The target is bacterial lactoylglutathione lyase.

Target sequence: MIHHVSVGTNDVDRARAFYDPLMALLGYRNVRDYPHSLDYGVTDVVFCVETPVNGERASAGNGVHICFEAADRETVREFYRLALKLGGTDEGAPGTRPNYDAHYYGAFVRDPDGNKIEAVTFVAK

Starting nanobody, numbered sequentially along the chain: DVQLVESGGGLVQPGGSLRLSCAASESISKYKVMAWYRQGPGEQRELVAVILKDGSAFYADSVKGRFTISRDNAKNMVYLLMSNLRPEDTAVYYCNRISYNPWGQGTQVTVSS

Folding the sequences together gives this model.
Amino acid sequence: MIHHVSVGTNDVDRARAFYDPLMALLGYRNVRDYPHSLDYGVTDVVFCVETPVNGERASAGNGVHICFEAADRETVREFYRLALKLGGTDEGAPGTRPNYDAHYYGAFVRDPDGNKIEAVTFVAK
Amino acid sequence: DVQLVESGGGLVQPGGSLRLSCAASESISKYKVMAWYRQGPGEQRELVAVILKDGSAFYADSVKGRFTISRDNAKNMVYLLMSNLRPEDTAVYYCNRISYNPWGQGTQVTVSS
């Protein structure tokens, strides 16, 4: 099992403005109060956003994305709409994708650093 | 640097209502995001409501339907109207522009069970 995932940012304050509301919508919170990282989880940290330790600019990996579970289809729609308003970029509107799974409902955006993220639910509407 | 002062907290019975206020020391009209957070006893700080510059509001699931965030840019005020309060809403409430540090003193809300 993966314990946690980390993605890079070049501006932690900008990333906080993007991720704090989105993570709250998904049921997570920033469980630590570090100035140079964001550490989201319920009890343990599961998703981090931080500046690179080597001091070079963060970049998104081509073909990499992080997928978060959402409680229902309305939450997937809210995730997408909020992310775009907070400075994210559209990578796939909320919808079914039957070639993935009959119950799949998901949406894709990029965060302001170019990291691709997804919210998904398999709960039938 | 904007200074944010929270007020309006107090002791209230379950099912009651309170209106929290956040007074800013300068114009907030330029701020894309304003928010309310809360921190319960022994808990970590959590975001409860967000309001965008265009007036769009978003809420944590635990308060959706019970809390309403609003902003008055002319008065440099942000509000949180809390209704149907529950004991689990007991916390210190903070106003912030999300990416801004430091935090204010907060305002204590206590819902007696």

The structures and binding outcomes described here were all predicted by computation, and none was measured.

## Candidate 1: V33I

V33I, in CDR1, ranked far better than the starting design and became the reference. The valine had only grazed target L86, and the isoleucine, one carbon larger, brushed both L86 and P21. Elsewhere, binder S56 and F58 settled against target K85 and binder A60 against target A24, while binder Q44 lost a hydrogen bond to the target backbone at V31. Such light contacts at position 33 hardly explain so large a gain, though the extra bulk may have helped seat the neighbouring side chains.

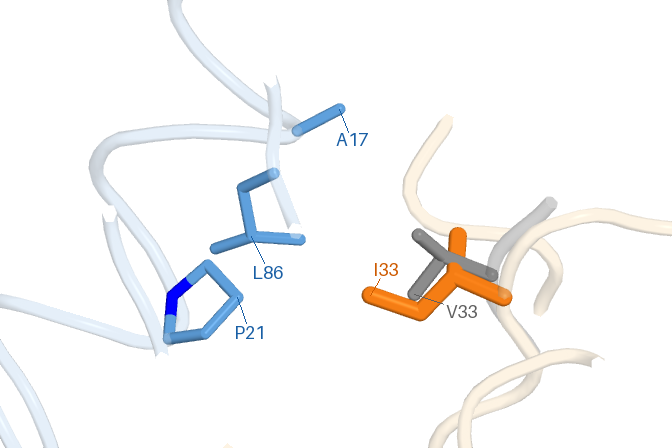
V33I near target A17, P21 and L86, with the old side chain in gray, the new one in orange and target residues in blue. These views use one predicted model apiece and draw its polar contacts as dashes; some don't hold up in repeat predictions, and the text doesn't count them.

## Candidate 2: I98F

The predicted effect of I98F, in CDR3, was strongly negative. The isoleucine had rested on a target helix at R16, A17 and P21, whereas the phenylalanine variant could not be placed on the target reliably. Alanine and proline offer a small, unyielding nonpolar surface, which probably suits a compact side chain better than a rigid ring.

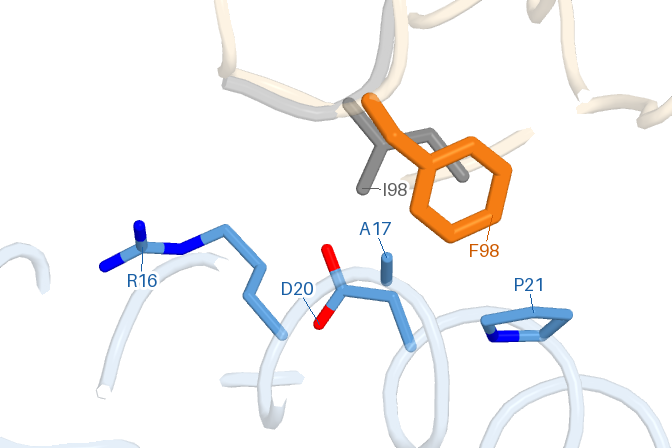
I98F with target R16, A17, D20 and P21.

## Candidate 3: F58I

With F58I, in CDR2, the nanobody was predicted to bind much worse. The phenylalanine had covered L82 and K85 on a second target helix, but isoleucine reached only L82. Binder I33 gained contact with target A17 and L86, while binder L47 came away from P21 and A24, and binder E46 from R29. The broad ring seemed to support the fit well beyond its own site.

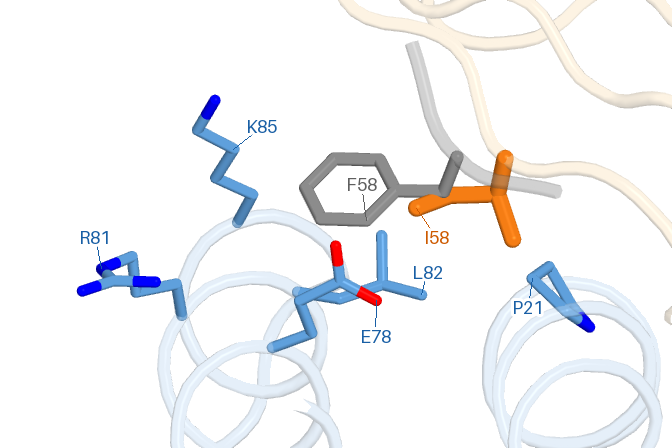
F58I among target P21, E78, R81, L82 and K85.

## Candidate 4: S56E/Y100R

S56E/Y100R outperformed the reference in silico and replaced it. In CDR2, S56 had simply leaned on target K85, and the longer, negatively charged glutamate formed salt bridges with both R81 and K85. In CDR3, Y100 had made no lasting contact, while arginine lay against target D13 and paired with its charge. Binder F58 lost touch with K85. Both edits put a complementary charge beside the target, but their shares of the gain could not be separated.

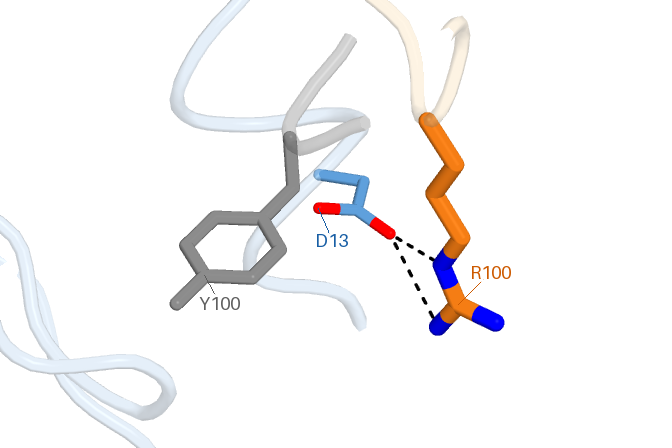
Y100R beside target D13, with the old binder superimposed on the new pose.

## Candidate 5: I98M/R100N

I98M/R100N ranked far below the reference. Methionine spread further along the first helix, adding target D20 and P21 to the R16 and A17 that isoleucine touched in this reference. Asparagine traded the salt bridge with target D13 for a backbone hydrogen bond. In the framework, binder R45 paired with target D33, but binder E43, Q44 and E46 lost contacts with the target loop at R29 and R32. Either edit could have been responsible, and methionine's wider reach did not rescue the pair.

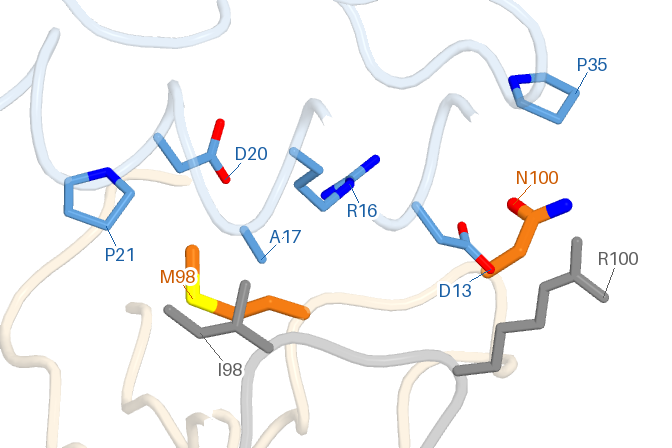
I98M/R100N with target D13, R16, A17, D20, P21 and P35.

## Candidate 6: F58L

F58L underperformed by a wide margin in silico. The ring had spanned target E78 and L82, while leucine held only L82, and the nanobody shifted on the target. Binder Y37, Q44 and R45 found new polar partners, but the earlier framework contacts with target R29 and R32 were lost. As with isoleucine, hydrophobicity alone seemed insufficient at 58 without the breadth of a ring.

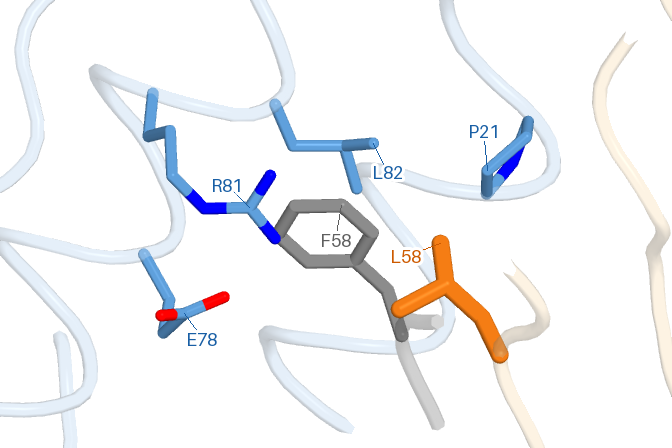
F58L near target P21, E78, R81 and L82.

## Candidate 7: E56S/I98K

For E56S/I98K the predicted effect was sharply negative. No dependable complex emerged, so any explanation rests on the old contacts. Serine removed the charge that had paired with target R81 and K85, and lysine put a positive charge where isoleucine had lain against target A17 and the likewise positive R16. Both changes were plausibly harmful.

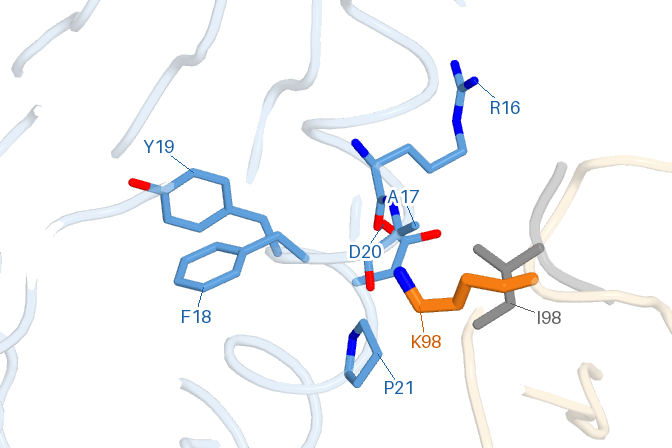
I98K beside the target stretch from R16 to P21, with the variant superimposed on the earlier design's pose.

## Candidate 8: E56Q/F58Y

The E56Q/F58Y variant was predicted to bind far worse. Glutamine, similar in size to glutamate but neutral, kept a hydrogen bond to target K85 in place of the salt bridges to R81 and K85. Tyrosine covered target E78 and L82 as phenylalanine had. Further away, binder R100 let go of target D13. The lost charge at 56 was the more obvious suspect, although this pair alone could not establish that.

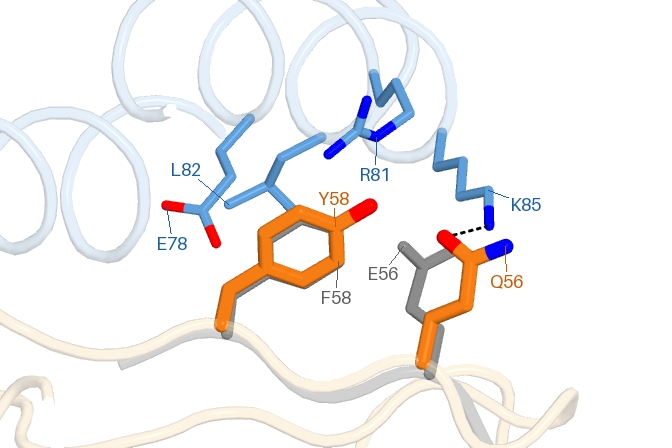
E56Q/F58Y facing target E78, R81, L82 and K85.

## Candidate 9: F58Y

On its own, F58Y ranked about level with the reference, which stayed in place. The ring still lay over target E78 and L82, and its hydroxyl allowed a hydrogen bond to R81 that brought no evident benefit, perhaps because water competes for such bonds. Since tyrosine was tolerated, the drop in candidate 8 pointed to E56Q and to the value of a negative charge at 56.

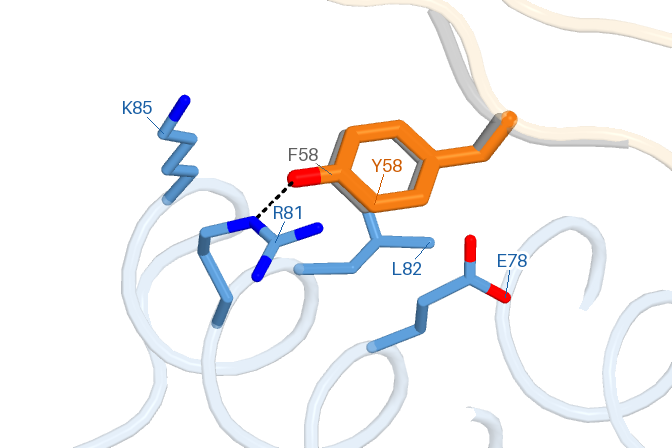
F58Y with target E78, R81, L82 and K85.

## Candidate 10: F58M/I98D

F58M/I98D fell far behind the reference in silico. The prediction gave no trustworthy binding arrangement. Methionine took away the ring over target E78 and L82, and aspartate brought a charge to the nonpolar contact at target A17, close to the acidic D20. Either might have been enough, and any attraction between aspartate and target R16 did not save the design.

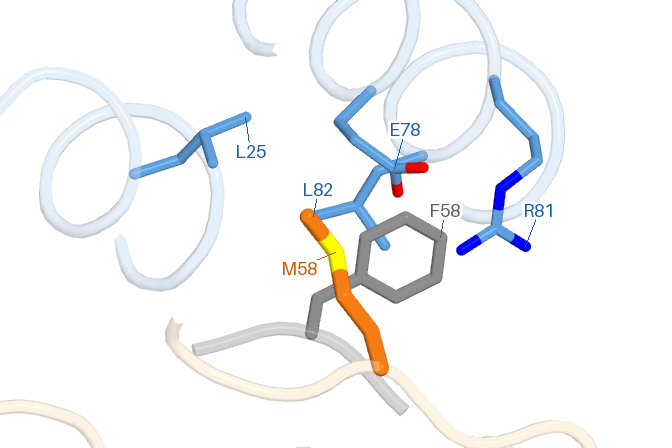
F58M near target L25, E78, R81 and L82.

## Candidate 11: V50I/I98Y

Combining V50I in CDR2 with I98Y had a large negative predicted effect. Binder V50 had sat against target P21, and I98 against R16 and A17, but with both enlarged the placement of the nanobody became uncertain. Tyrosine at 98 resembled the phenylalanine of candidate 2 and could account for the result, leaving the effect of V50I unknown.

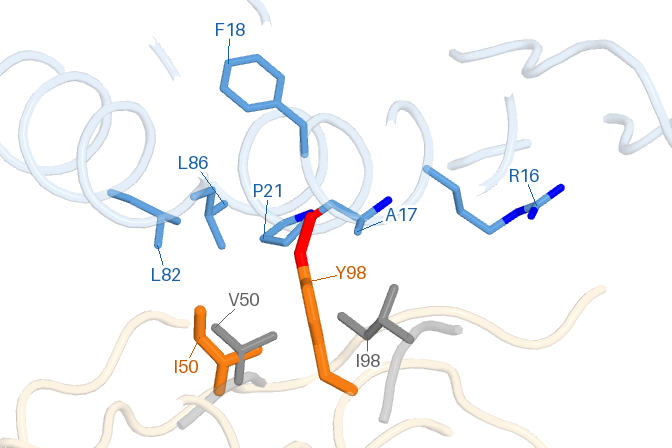
V50I/I98Y with target R16, A17, F18, P21, L82 and L86.

## Candidate 12: L52N/R100S

L52N/R100S ranked much worse than the reference. Here too the modelled complex was too uncertain to read. In CDR2, L52 had lain along target K85, whose hydrocarbon stem offers a nonpolar surface that asparagine would cover poorly. Serine at 100 removed the charge that had paired with target D13. The two costs could not be told apart.

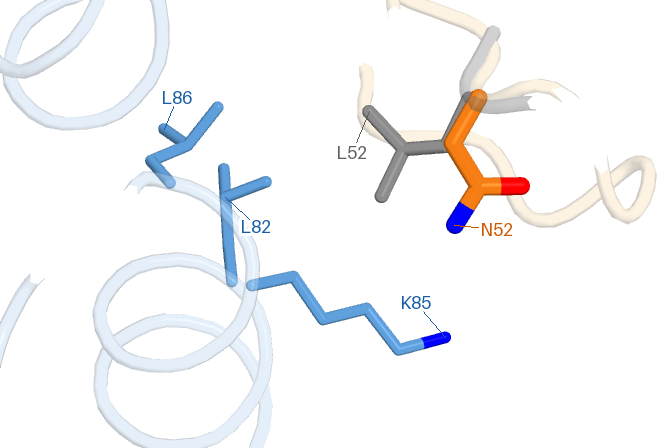
L52N near target L82, K85 and L86, with the variant superimposed on the earlier design's pose.

## Candidate 13: L52F/S99G

L52F/S99G was predicted to bind better and was carried forward as the reference. Where leucine had touched only target K85, phenylalanine extended across L82, K85 and L86, a nonpolar patch well suited to a ring. In CDR3, S99 had no persistent partner in the previous reference, and glycine just skimmed target R16. Binder E56 and F58 also closed against K85, and binder Q44 reached target D33.

The added ring was the more visible explanation, but glycine may have contributed by letting CDR3 rearrange. Binder R100 lost its hold on target D13, so that salt bridge was apparently dispensable in this design.

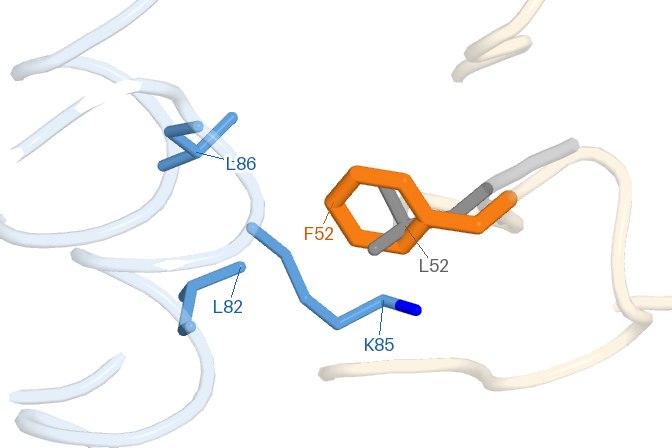
L52F against target L82, K85 and L86.

## Candidate 14: E56S/Y59L

In silico, E56S/Y59L underperformed the reference badly. Serine retained a hydrogen bond to target K85 but gave up glutamate's close contact and salt bridges with R81 and K85. Next along CDR2, Y59 had lightly touched target A24 and L25, and leucine made no consistent contact. Binder F58 gained contacts with target P21, A24 and L25, while binder E43 and Q44 lost theirs with the target loop. The result again fitted a need for charge at 56, although Y59L may have shared the blame.

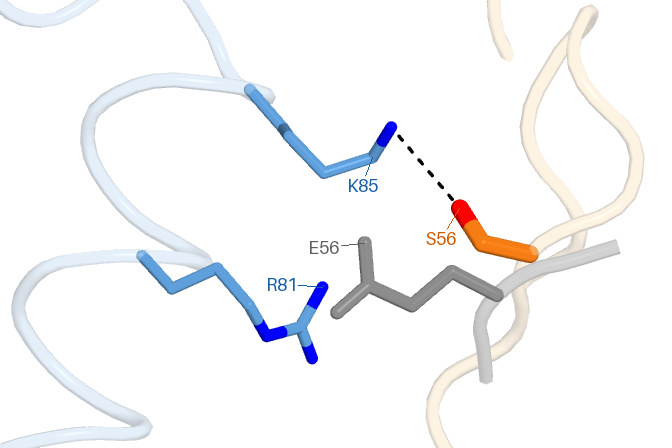
E56S beside target R81 and K85.

## Candidate 15: V50L

V50L ranked worse than the reference. Leucine touched target P21 just as valine had, gaining no new partner, and binder F58 slipped off target K85. The contacts explain little, but the longer side chain may have crowded a site that valine already filled.

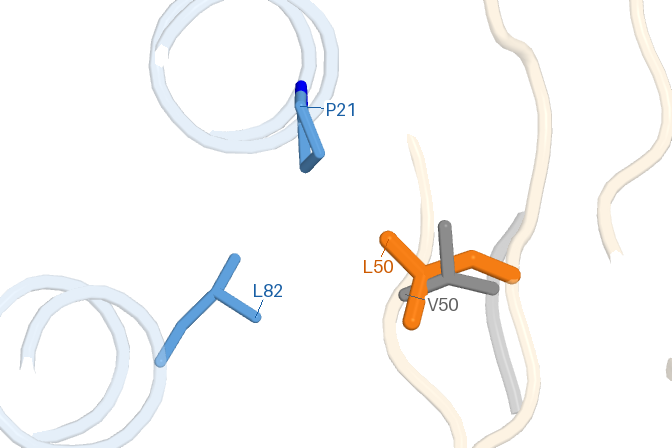
V50L near target P21 and L82.

## Candidate 16: V50F/I98N

The predicted effect of V50F/I98N was heavily negative. Phenylalanine at 50 reached target L82 as well as P21. Asparagine at 98 kept isoleucine's contact with target A17 and added a hydrogen bond to its backbone, and binder Q44 bonded to the backbone of target D33. Against these gains, binder E46, L47 and E56 lost close contact with target R29, A24 and K85, respectively. Excess bulk at 50 may have pushed the surfaces apart, though the polar residue at 98 could equally have been costly.

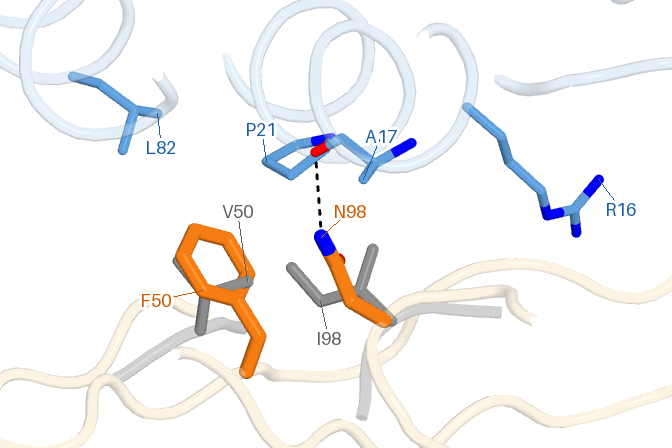
V50F/I98N among target R16, A17, P21 and L82.

## The final design

Candidate 13 was the best design overall. It carried V33I/L52F/S56E/S99G/Y100R, ranked far better than the start, and had a confidently predicted interface.

Final sequence: DVQLVESGGGLVQPGGSLRLSCAASESISKYKIMAWYRQGPGEQRELVAVIFKDGEAFYADSVKGRFTISRDNAKNMVYLLMSNLRPEDTAVYYCNRIGRNPWGQGTQVTVSS

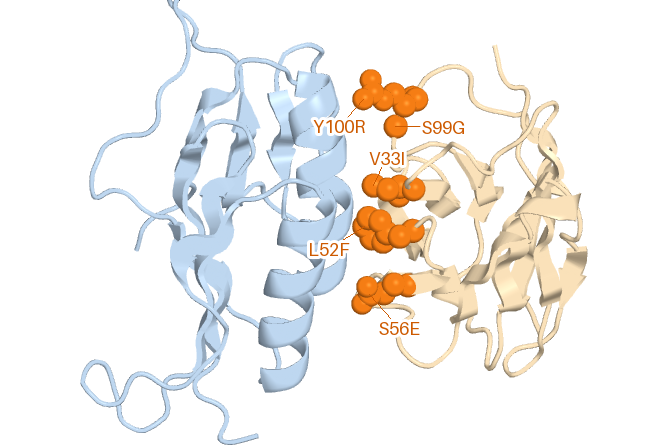
The whole final complex, with the target in pale blue, the binder in pale orange and the side chains that differ from the start as orange spheres.

## What this target wants

On the target helix running through E78 to L86, the predictions favor aromatic cover bordered by complementary charges. Binder 58 needs a ring, either phenylalanine or tyrosine, and phenylalanine at 52 suits the patch at target L82, K85 and L86, although it was tested only with S99G. Glutamate at binder 56 pairs with target R81 and K85. Binder D54 and K64, never varied, add salt bridges to target K85 and E78.

Around target A17 and P21, the predictions favor compact, branched hydrophobic side chains: isoleucine at binder 33 and 98, and valine at 50. The unedited framework completes the modelled interface, with binder Y37, L47, A60 and D61 on the target helix from D20 to A24, and binder E43, Q44 and E46 on the loop from R29 to D33. The case for arginine at binder 100 is weaker, since its contact with target D13 did not last.

The predictions argue against an aliphatic residue at binder 58, a neutral one at 56 and extra bulk at 50. They also discourage replacing binder I98, where every substitution came with a large drop, though only phenylalanine was tested alone.